# A helical minibinder against a Sphingomonas MarR-type protein

A lone tyrosine stood on the helical face that formed this binding site, in the company of tryptophans, aliphatic side chains and aspartates. It belonged to the target, an HTH marR-type domain-containing protein from Sphingomonas.

The target sequence, possibly a single domain of that protein: MFVEPRWDMLLDLYVARLKELKISVSSLCVAANIPTTTALRHIAELVQHGEIKRTPDPTDQRRAFLDLSDHTFARMNDWIDHCL

The starting binder, a 94-residue helical minibinder: SKEAEEAIFAEVRRLVKQTEAIGLYIIKKLGKGKEKEIEELLEKLYKEYEERFKKVLKLAEKLGPEVGKKAKKLWKELMDDLKKELKEEIAALQ

A model of the two together, with the target as the first chain:
Amino acid sequence: MFVEPRWDMLLDLYVARLKELKISVSSLCVAANIPTTTALRHIAELVQHGEIKRTPDPTDQRRAFLDLSDHTFARMNDWIDHCL
Amino acid sequence: SKEAEEAIFAEVRRLVKQTEAIGLYIIKKLGKGKEKEIEELLEKLYKEYEERFKKVLKLAEKLGPEVGKKAKKLWKELMDDLKKELKEEIAALQ
């Protein structure tokens, strides 16, 4: 009906970026409220298509952080500007 | 069904996430010195998303009055928290 997990993930990352918060892969999977394997697949697709970036945590290589690509961040800003 | 009920609650959370994203964008874009304009835009934003929530509420009520009550409670709790958060963000512009 209204389930759109890729868009929900982008919104979570957008809010985090505006608040200057880092979000880990595991945190985004938990927030997505879908099976973890499905969430990981969506994240991998978003990274592959250049919509988000994954960077290793320099203090813990078992953890990676996610952020919007600059292009996707700008497109989401444009989307909001048209809503105003 | 249980899946339909969960989809309703997911959509409620999505509307709140959209409201938060747009609200934070307004605050950051206009910034210090524009607090009155920010508050006016936030009130318009809240009214617009209330109307979107009412559409979701109608769907929830078709599933049952208990689903409608839960959706309304969730919306109120999340929006009250969000409005408090955005007031703090405006205050932080000082």
């Amino acid at each position: 009906m209204f389930v759109e997990p890729r868009w929900d993930m982008l919104l979570d990352l957008y809010v985090a970026r505006l608040k200057e918060l880092k979000i880990s892969v595991s945190s985004l999977c938990v927030a997505a409220n879908i099976p973890t394997t499905t969430a990981l697949r969506h994240i991998a697709e978003l990274v592959q298509h250049g919509e988000i970036k994954r960077t290793p945590d320099p203090t813990d290589q078992r953890r990676a952080f996610l952020d919007l690509s600059d292009h996707t961040f700008a497109r989401m800003n444009d989307w909001i500007d048209h809503c105003l | 069904s249980k899946e339909a009920e969960e989809a309703i609650f997911a959509e409620v959370r999505r509307l709140v996430k959209q409201t938060e994203a747009i609200g934070l964008y307004i605050i950051k874009k206009l910034g210090k010195g524009k607090e009155k304009e920010i508050e006016e835009l936030l009130e318009k934003l809240y009214k617009e998303y209330e109307e979107r929530f009412k559409k979701v509420l109608k769907l929830a009520e078709k599933l049952g009055p208990e689903v409608g009550k839960k959706a309304k409670k969730l919306w109120k709790e999340l929006m009250d928290d969000l409005k408090k958060e955005l007031k703090e963000e405006i205050a932080a512009l000082q």

Every gain, loss and tie described here was a computed estimate, as was every structure; nothing was measured. Each mutant was compared with the parent sequence, meaning the best design up to that point, and every substitution was made in the binder.

## Along the binder's first helix

A21L was predicted to impair binding severely. The binder's A21, in its first helix, had rested against that tyrosine, the target's Y14, and with leucine there the model found no reliable placement for the binder. Alanine's methyl group lets helices approach closely, so the likely trouble was a lack of room for anything as large as leucine.

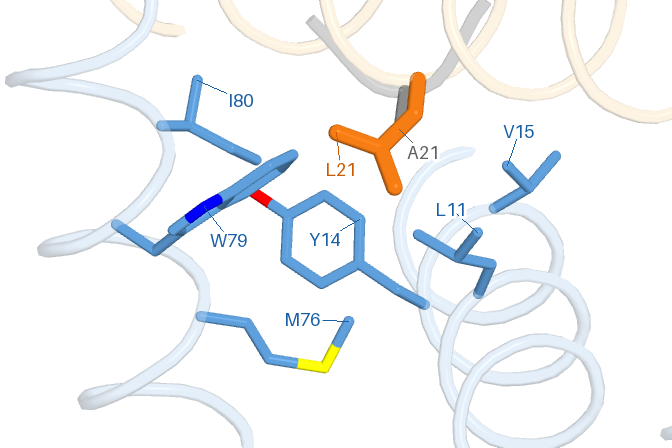
The A21L substitution, with the old side chain in gray, the new one in orange, and target residues L11, Y14, V15, M76, W79 and I80 in blue. Each close-up shows one of several predicted models, with close polar atoms joined by dashes; the description keeps to bonds found in a majority of the models.

The A7F mutant ranked about level with the parent sequence and was not kept. Alanine had only grazed the target's F2 and V3, and phenylalanine only grazed its M1, while the binder's E11 lost contact with F2. Beside the target's N-terminal loop, the ring apparently found no pocket to fill.

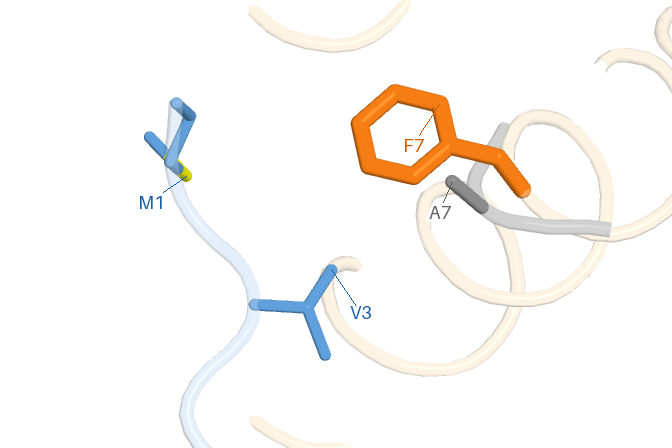
A7F, shown with the target's M1 and V3.

With A21D, the design came out far behind in the prediction. Where alanine had met the target's Y14, aspartate left no dependable model of the complex. A carboxylate is costly to strip of water, and this largely nonpolar patch probably offered nothing in return.

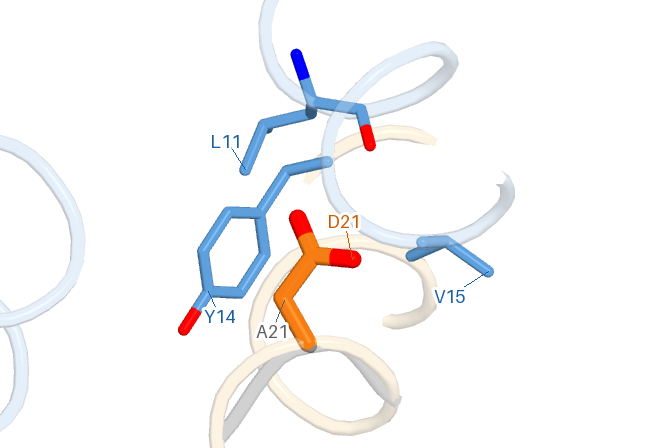
A21D laid onto the parent's pose, near target residues L11, Y14 and V15.

K17Q made the design much less likely to bind, by the model. The binder's K17 had lain against the target's D12 and formed a salt bridge with it, whereas the mutant could not be positioned with confidence. Glutamine is fairly long and polar but neutral, which suggested that the positive charge mattered.

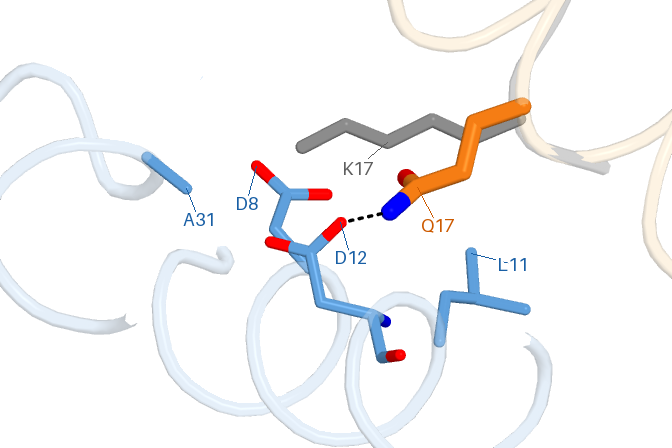
K17Q among the target's D8, L11, D12 and A31.

## Around the target's K19 and D81

E20H was predicted to improve binding, and this mutant became the parent sequence. Glutamate had touched the target's V15 and paired with its K19. Histidine gave up the salt bridge but stayed against V15, and the binder's L24 now reached that valine too. Better packing around V15 may have outweighed the ion pair, since salt bridges exposed to water often contribute little.

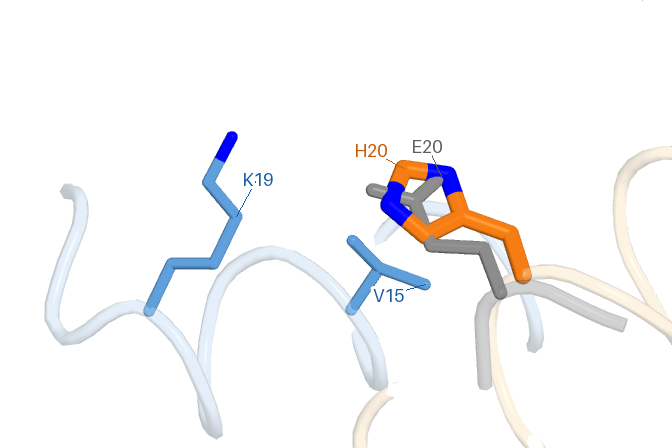
E20H beside target residues V15 and K19.

L24I ranked worse than this new parent. Leucine had spanned the target's V15, L18 and K19, and isoleucine let go of V15. The binder's Q18 also lost the target's L11, and its I22 lost C83, although its E89 gained a salt bridge to K19. The two side chains are isomers, so shape was the probable cause: isoleucine branches closer to the backbone.

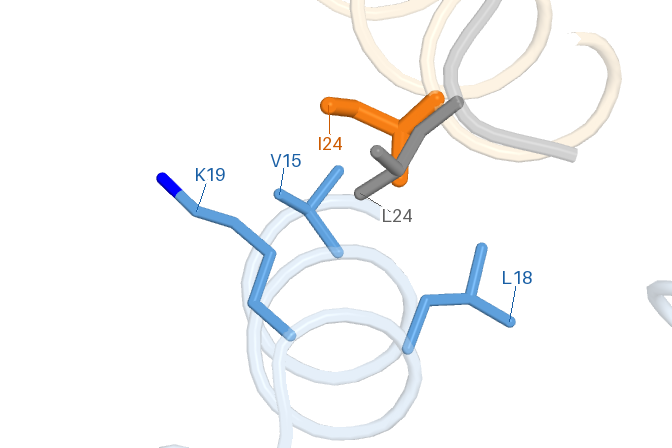
L24I with the target's V15, L18 and K19.

Y25R was predicted to diminish binding sharply. The binder's tyrosine had lain across the target's N77, I80, D81 and L84, with a hydrogen bond to D81. Arginine kept N77 and I80 and formed a salt bridge to D81, but no longer covered L84. Further along the helix, the binder's R14 came away from the target's W7, and its Q18 from L11 and W79. A complementary charge seemed a poor exchange for a broad aromatic surface.

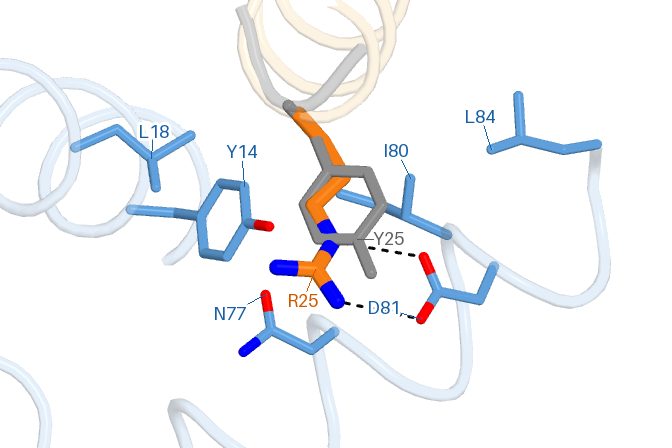
Y25R, surrounded by target residues Y14, L18, N77, I80, D81 and L84.

E85D came out ahead in the prediction and joined E20H in the parent sequence. From the binder's third helix, both glutamate and aspartate formed a salt bridge with the target's K19, so the contacts did not explain the gain. Conceivably the shorter side chain gave up less freedom in making the same pair.

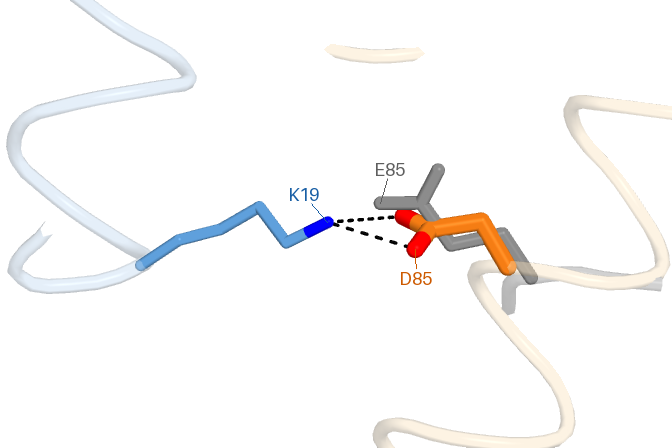
E85D opposite the target's K19.

The Y25E mutant ranked far worse. Tyrosine's packing against the target's C-terminal residues gave way to a complex with no trustworthy arrangement. Glutamate removed the ring and would have brought a negative charge close to the target's D81, and either effect could have contributed.

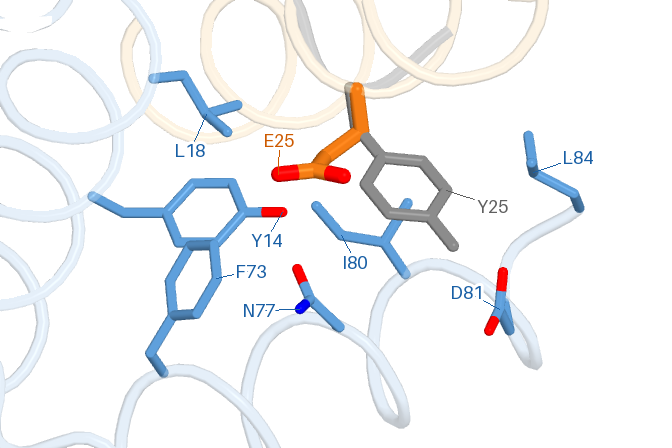
Y25E superimposed on the parent's pose, with target residues including N77, I80, D81 and L84.

## The hydrophobic middle and its rim

A21V left the design less likely to bind, by the model. Valine kept alanine's contact with the target's Y14 and added L11 and I80, yet the binder's L24 lost the target's L18, and its E11 lost M1. The penalty was milder than with leucine, consistent with a tight space where extra bulk shifted the helix. More contact at one position did not make a better interface.

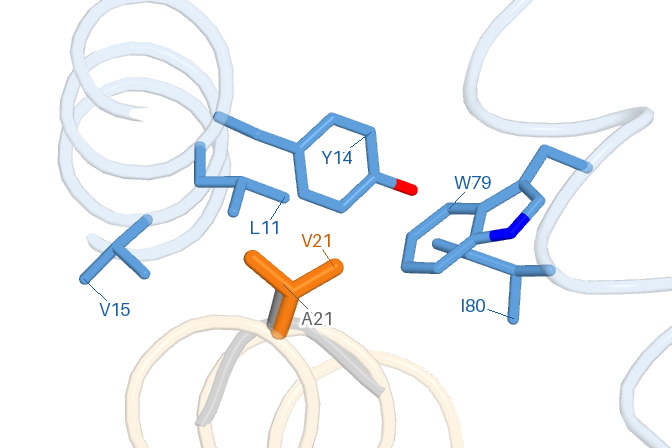
A21V amid the target's L11, Y14, V15, W79 and I80.

L24K was predicted to impair binding greatly. Leucine had covered the target's V15, L18 and K19, but with lysine no convincing bound structure emerged. The substitution would have set a charge on a hydrophobic patch, next to the target's own positive K19, and both were plausible liabilities.

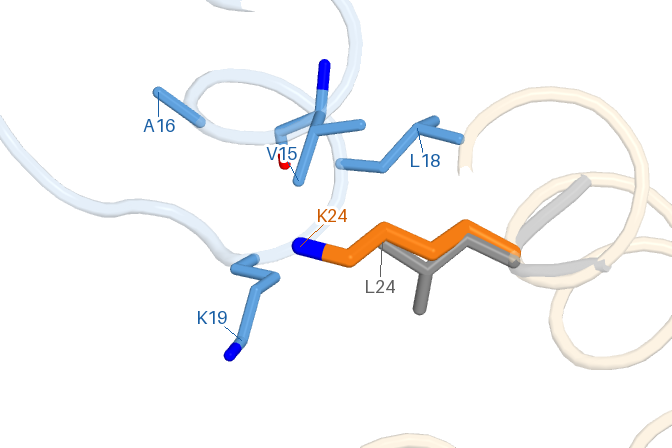
L24K placed on the parent's pose, alongside target residues V15, A16, L18 and K19.

K29E came out behind in the prediction. The binder's K29 had formed a salt bridge with the target's D81; glutamate made no lasting contact, and the binder's Y25 stopped packing against D81 as well. Reversing the charge presumably turned attraction into repulsion and unsettled the tyrosine one helical turn away.

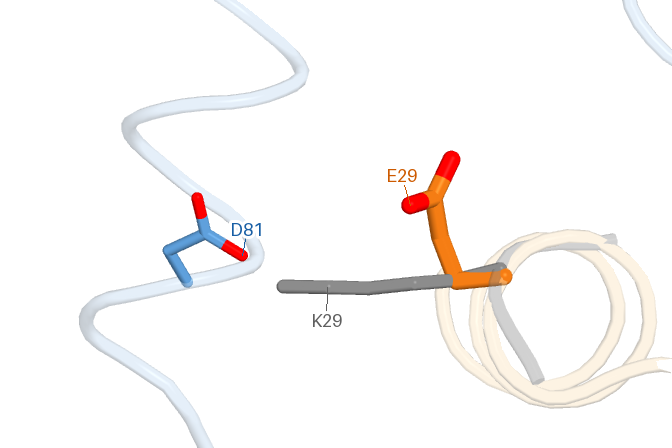
K29E and the target's D81.

For Y25S, the model judged binding far less likely. Serine merely brushed the target's Y14, L18 and I80, giving up tyrosine's packing and its hydrogen bond to D81. Elsewhere, the binder's K17 gained the target's D8 and its E89 paired with K19, but its E11 lost M1 and its Q18 lost a hydrogen bond to W7. With positive, negative and small polar replacements all far behind, the ring itself looked important.

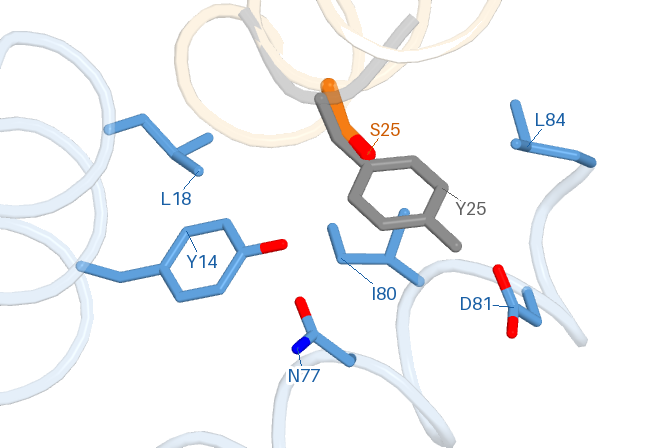
Y25S with target residues Y14, L18, N77, I80, D81 and L84.

## Facing the target's W7, L11 and D12

Q18R ranked much worse than the parent sequence. The binder's glutamine had hydrogen-bonded to the target's W7 while nestling against L11 and W79, and arginine retained only W79. The binder's R14 also lost W7, and its K17 lost L11. Tryptophan's ring NH needs a hydrogen-bond acceptor, which arginine's side chain cannot supply, and the added length may have disturbed the neighbours.

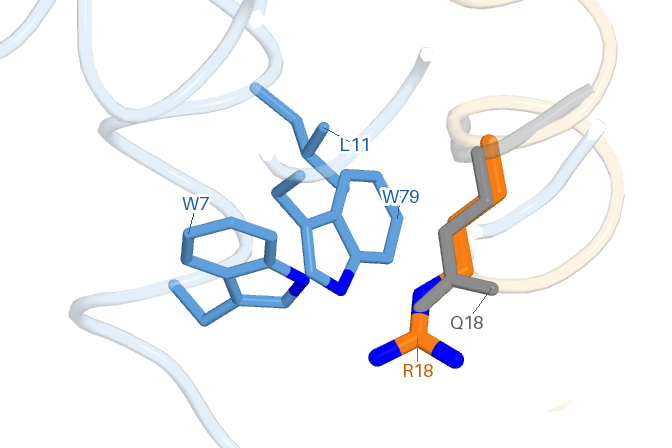
Q18R near the target's W7, L11 and W79.

K17Y was predicted to diminish binding substantially. Tyrosine preserved lysine's packing with the target's L11 and D12 and added D8, but the salt bridge to D12 was gone. So were the contacts of the binder's E11, R13 and Q18 with the target's M1, N33 and W7, respectively. Extra surface apparently could not replace a positive charge beside these aspartates.

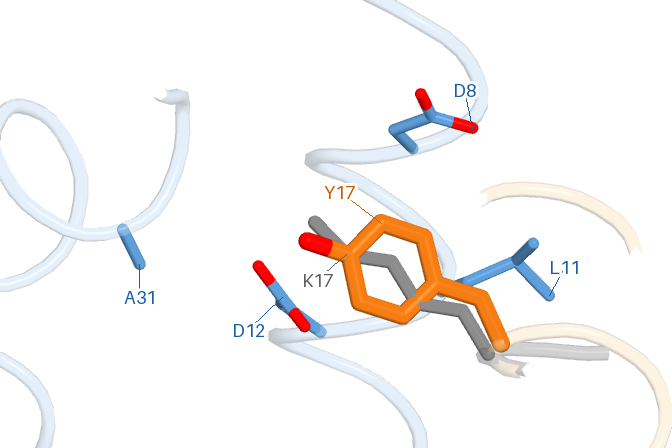
K17Y against target residues D8, L11, D12 and A31.

The K17E mutant fell far behind in the prediction. An acid now replaced the lysine that had paired with the target's D12, and the model could not settle on a binding mode. Repulsion from D12 and nearby D8 was a reasonable explanation. What glutamine, tyrosine and glutamate shared at this position was the absence of lysine's positive charge.

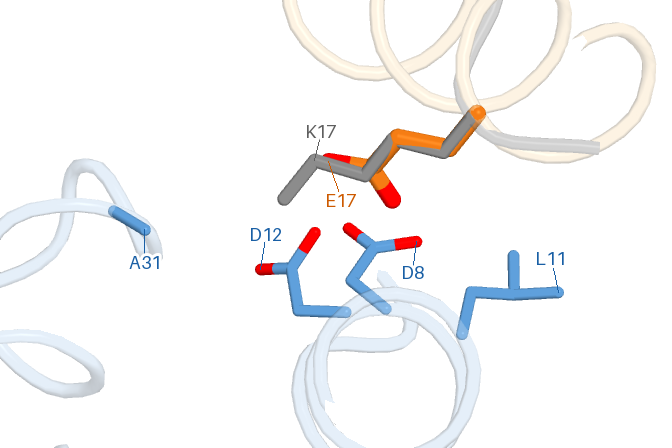
K17E overlaid on the parent's pose, with the target's D8, L11, D12 and A31.

Q18E was predicted to boost binding and was carried forward with E20H/E85D. Glutamate, nearly the same shape as glutamine, kept the hydrogen bond to the target's W7 and the packing with L11 and W79, while the binder's A7 gained contact with the target's M1. A carboxylate may have accepted tryptophan's hydrogen bond more strongly, an interpretation that also fitted the result with arginine.

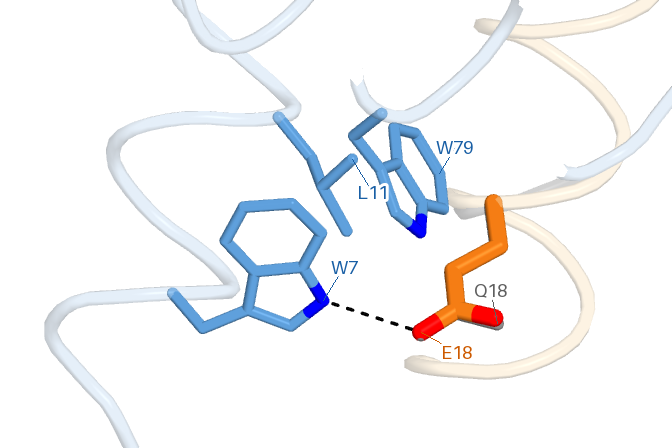
Q18E beside target residues W7, L11 and W79.

## The periphery of the interface

E48F ranked worse than the updated parent sequence. At this position in the binder's second helix, neither glutamate nor phenylalanine touched the target consistently, though the binder's A7 lost the target's M1. The contacts offered no clear explanation for the decline.

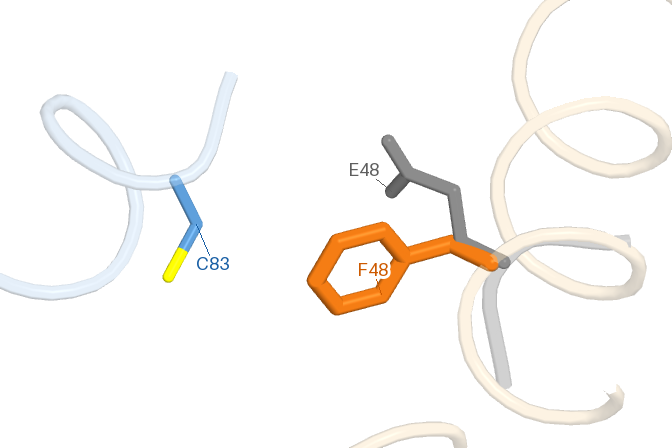
E48F, drawn with the target's C83.

R13Q left predicted binding essentially unchanged, and arginine was retained. The binder's R13 had leaned on N33 in a target loop, which glutamine scarcely reached, and the binder's A7 again lost the target's M1. Neither peripheral contact appeared to carry much weight.

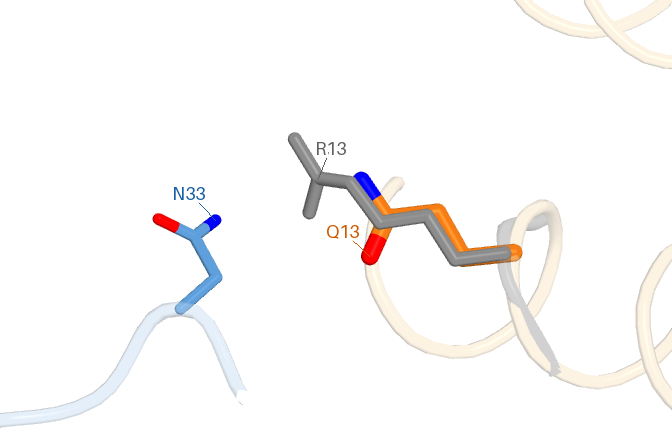
R13Q next to the target's N33.

## The interface as a whole

The best design was E20H/E85D with the later addition of Q18E. It ranked far better than the starting binder, and its interface was predicted with confidence.

Its sequence: SKEAEEAIFAEVRRLVKETHAIGLYIIKKLGKGKEKEIEELLEKLYKEYEERFKKVLKLAEKLGPEVGKKAKKLWKELMDDLKKDLKEEIAALQ

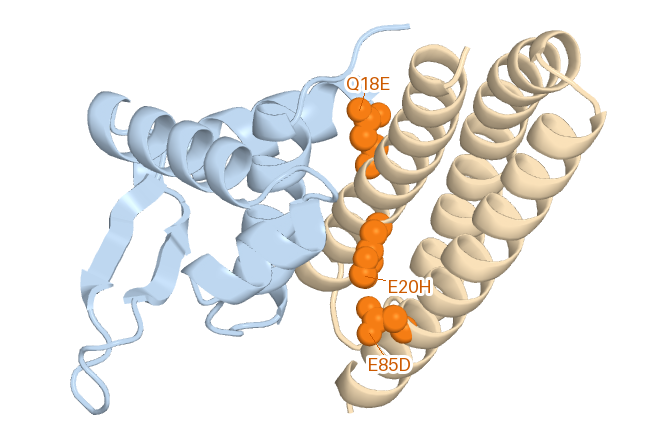
The final complex, with the target in pale blue, the binder in pale orange, and the side chains changed by Q18E/E20H/E85D as orange spheres.

The predictions favored a binder that laid one helix closely across the target's hydrophobic face. That called for a small alanine at binder position 21 against the target's Y14, leucine at 24 over V15, L18 and K19, and tyrosine at 25 across N77, I80 and L84, hydrogen-bonded to D81. Histidine was preferred to glutamate at 20, beside V15. The binder's I22 and I26 extended this surface, though neither was varied.

Around that core, the favored charges matched their local partners: lysines at binder positions 17 and 29 for the target's D12 and D81, glutamate at 18 for W7, and aspartate at 85 for K19. The changes to avoid were bulk or charge at 21, isoleucine or lysine at 24, loss of the ring at 25, arginine at 18, loss of the positive charge at 17 and its reversal at 29. The predicted gains came from modest adjustments to polar residues around an intact hydrophobic core.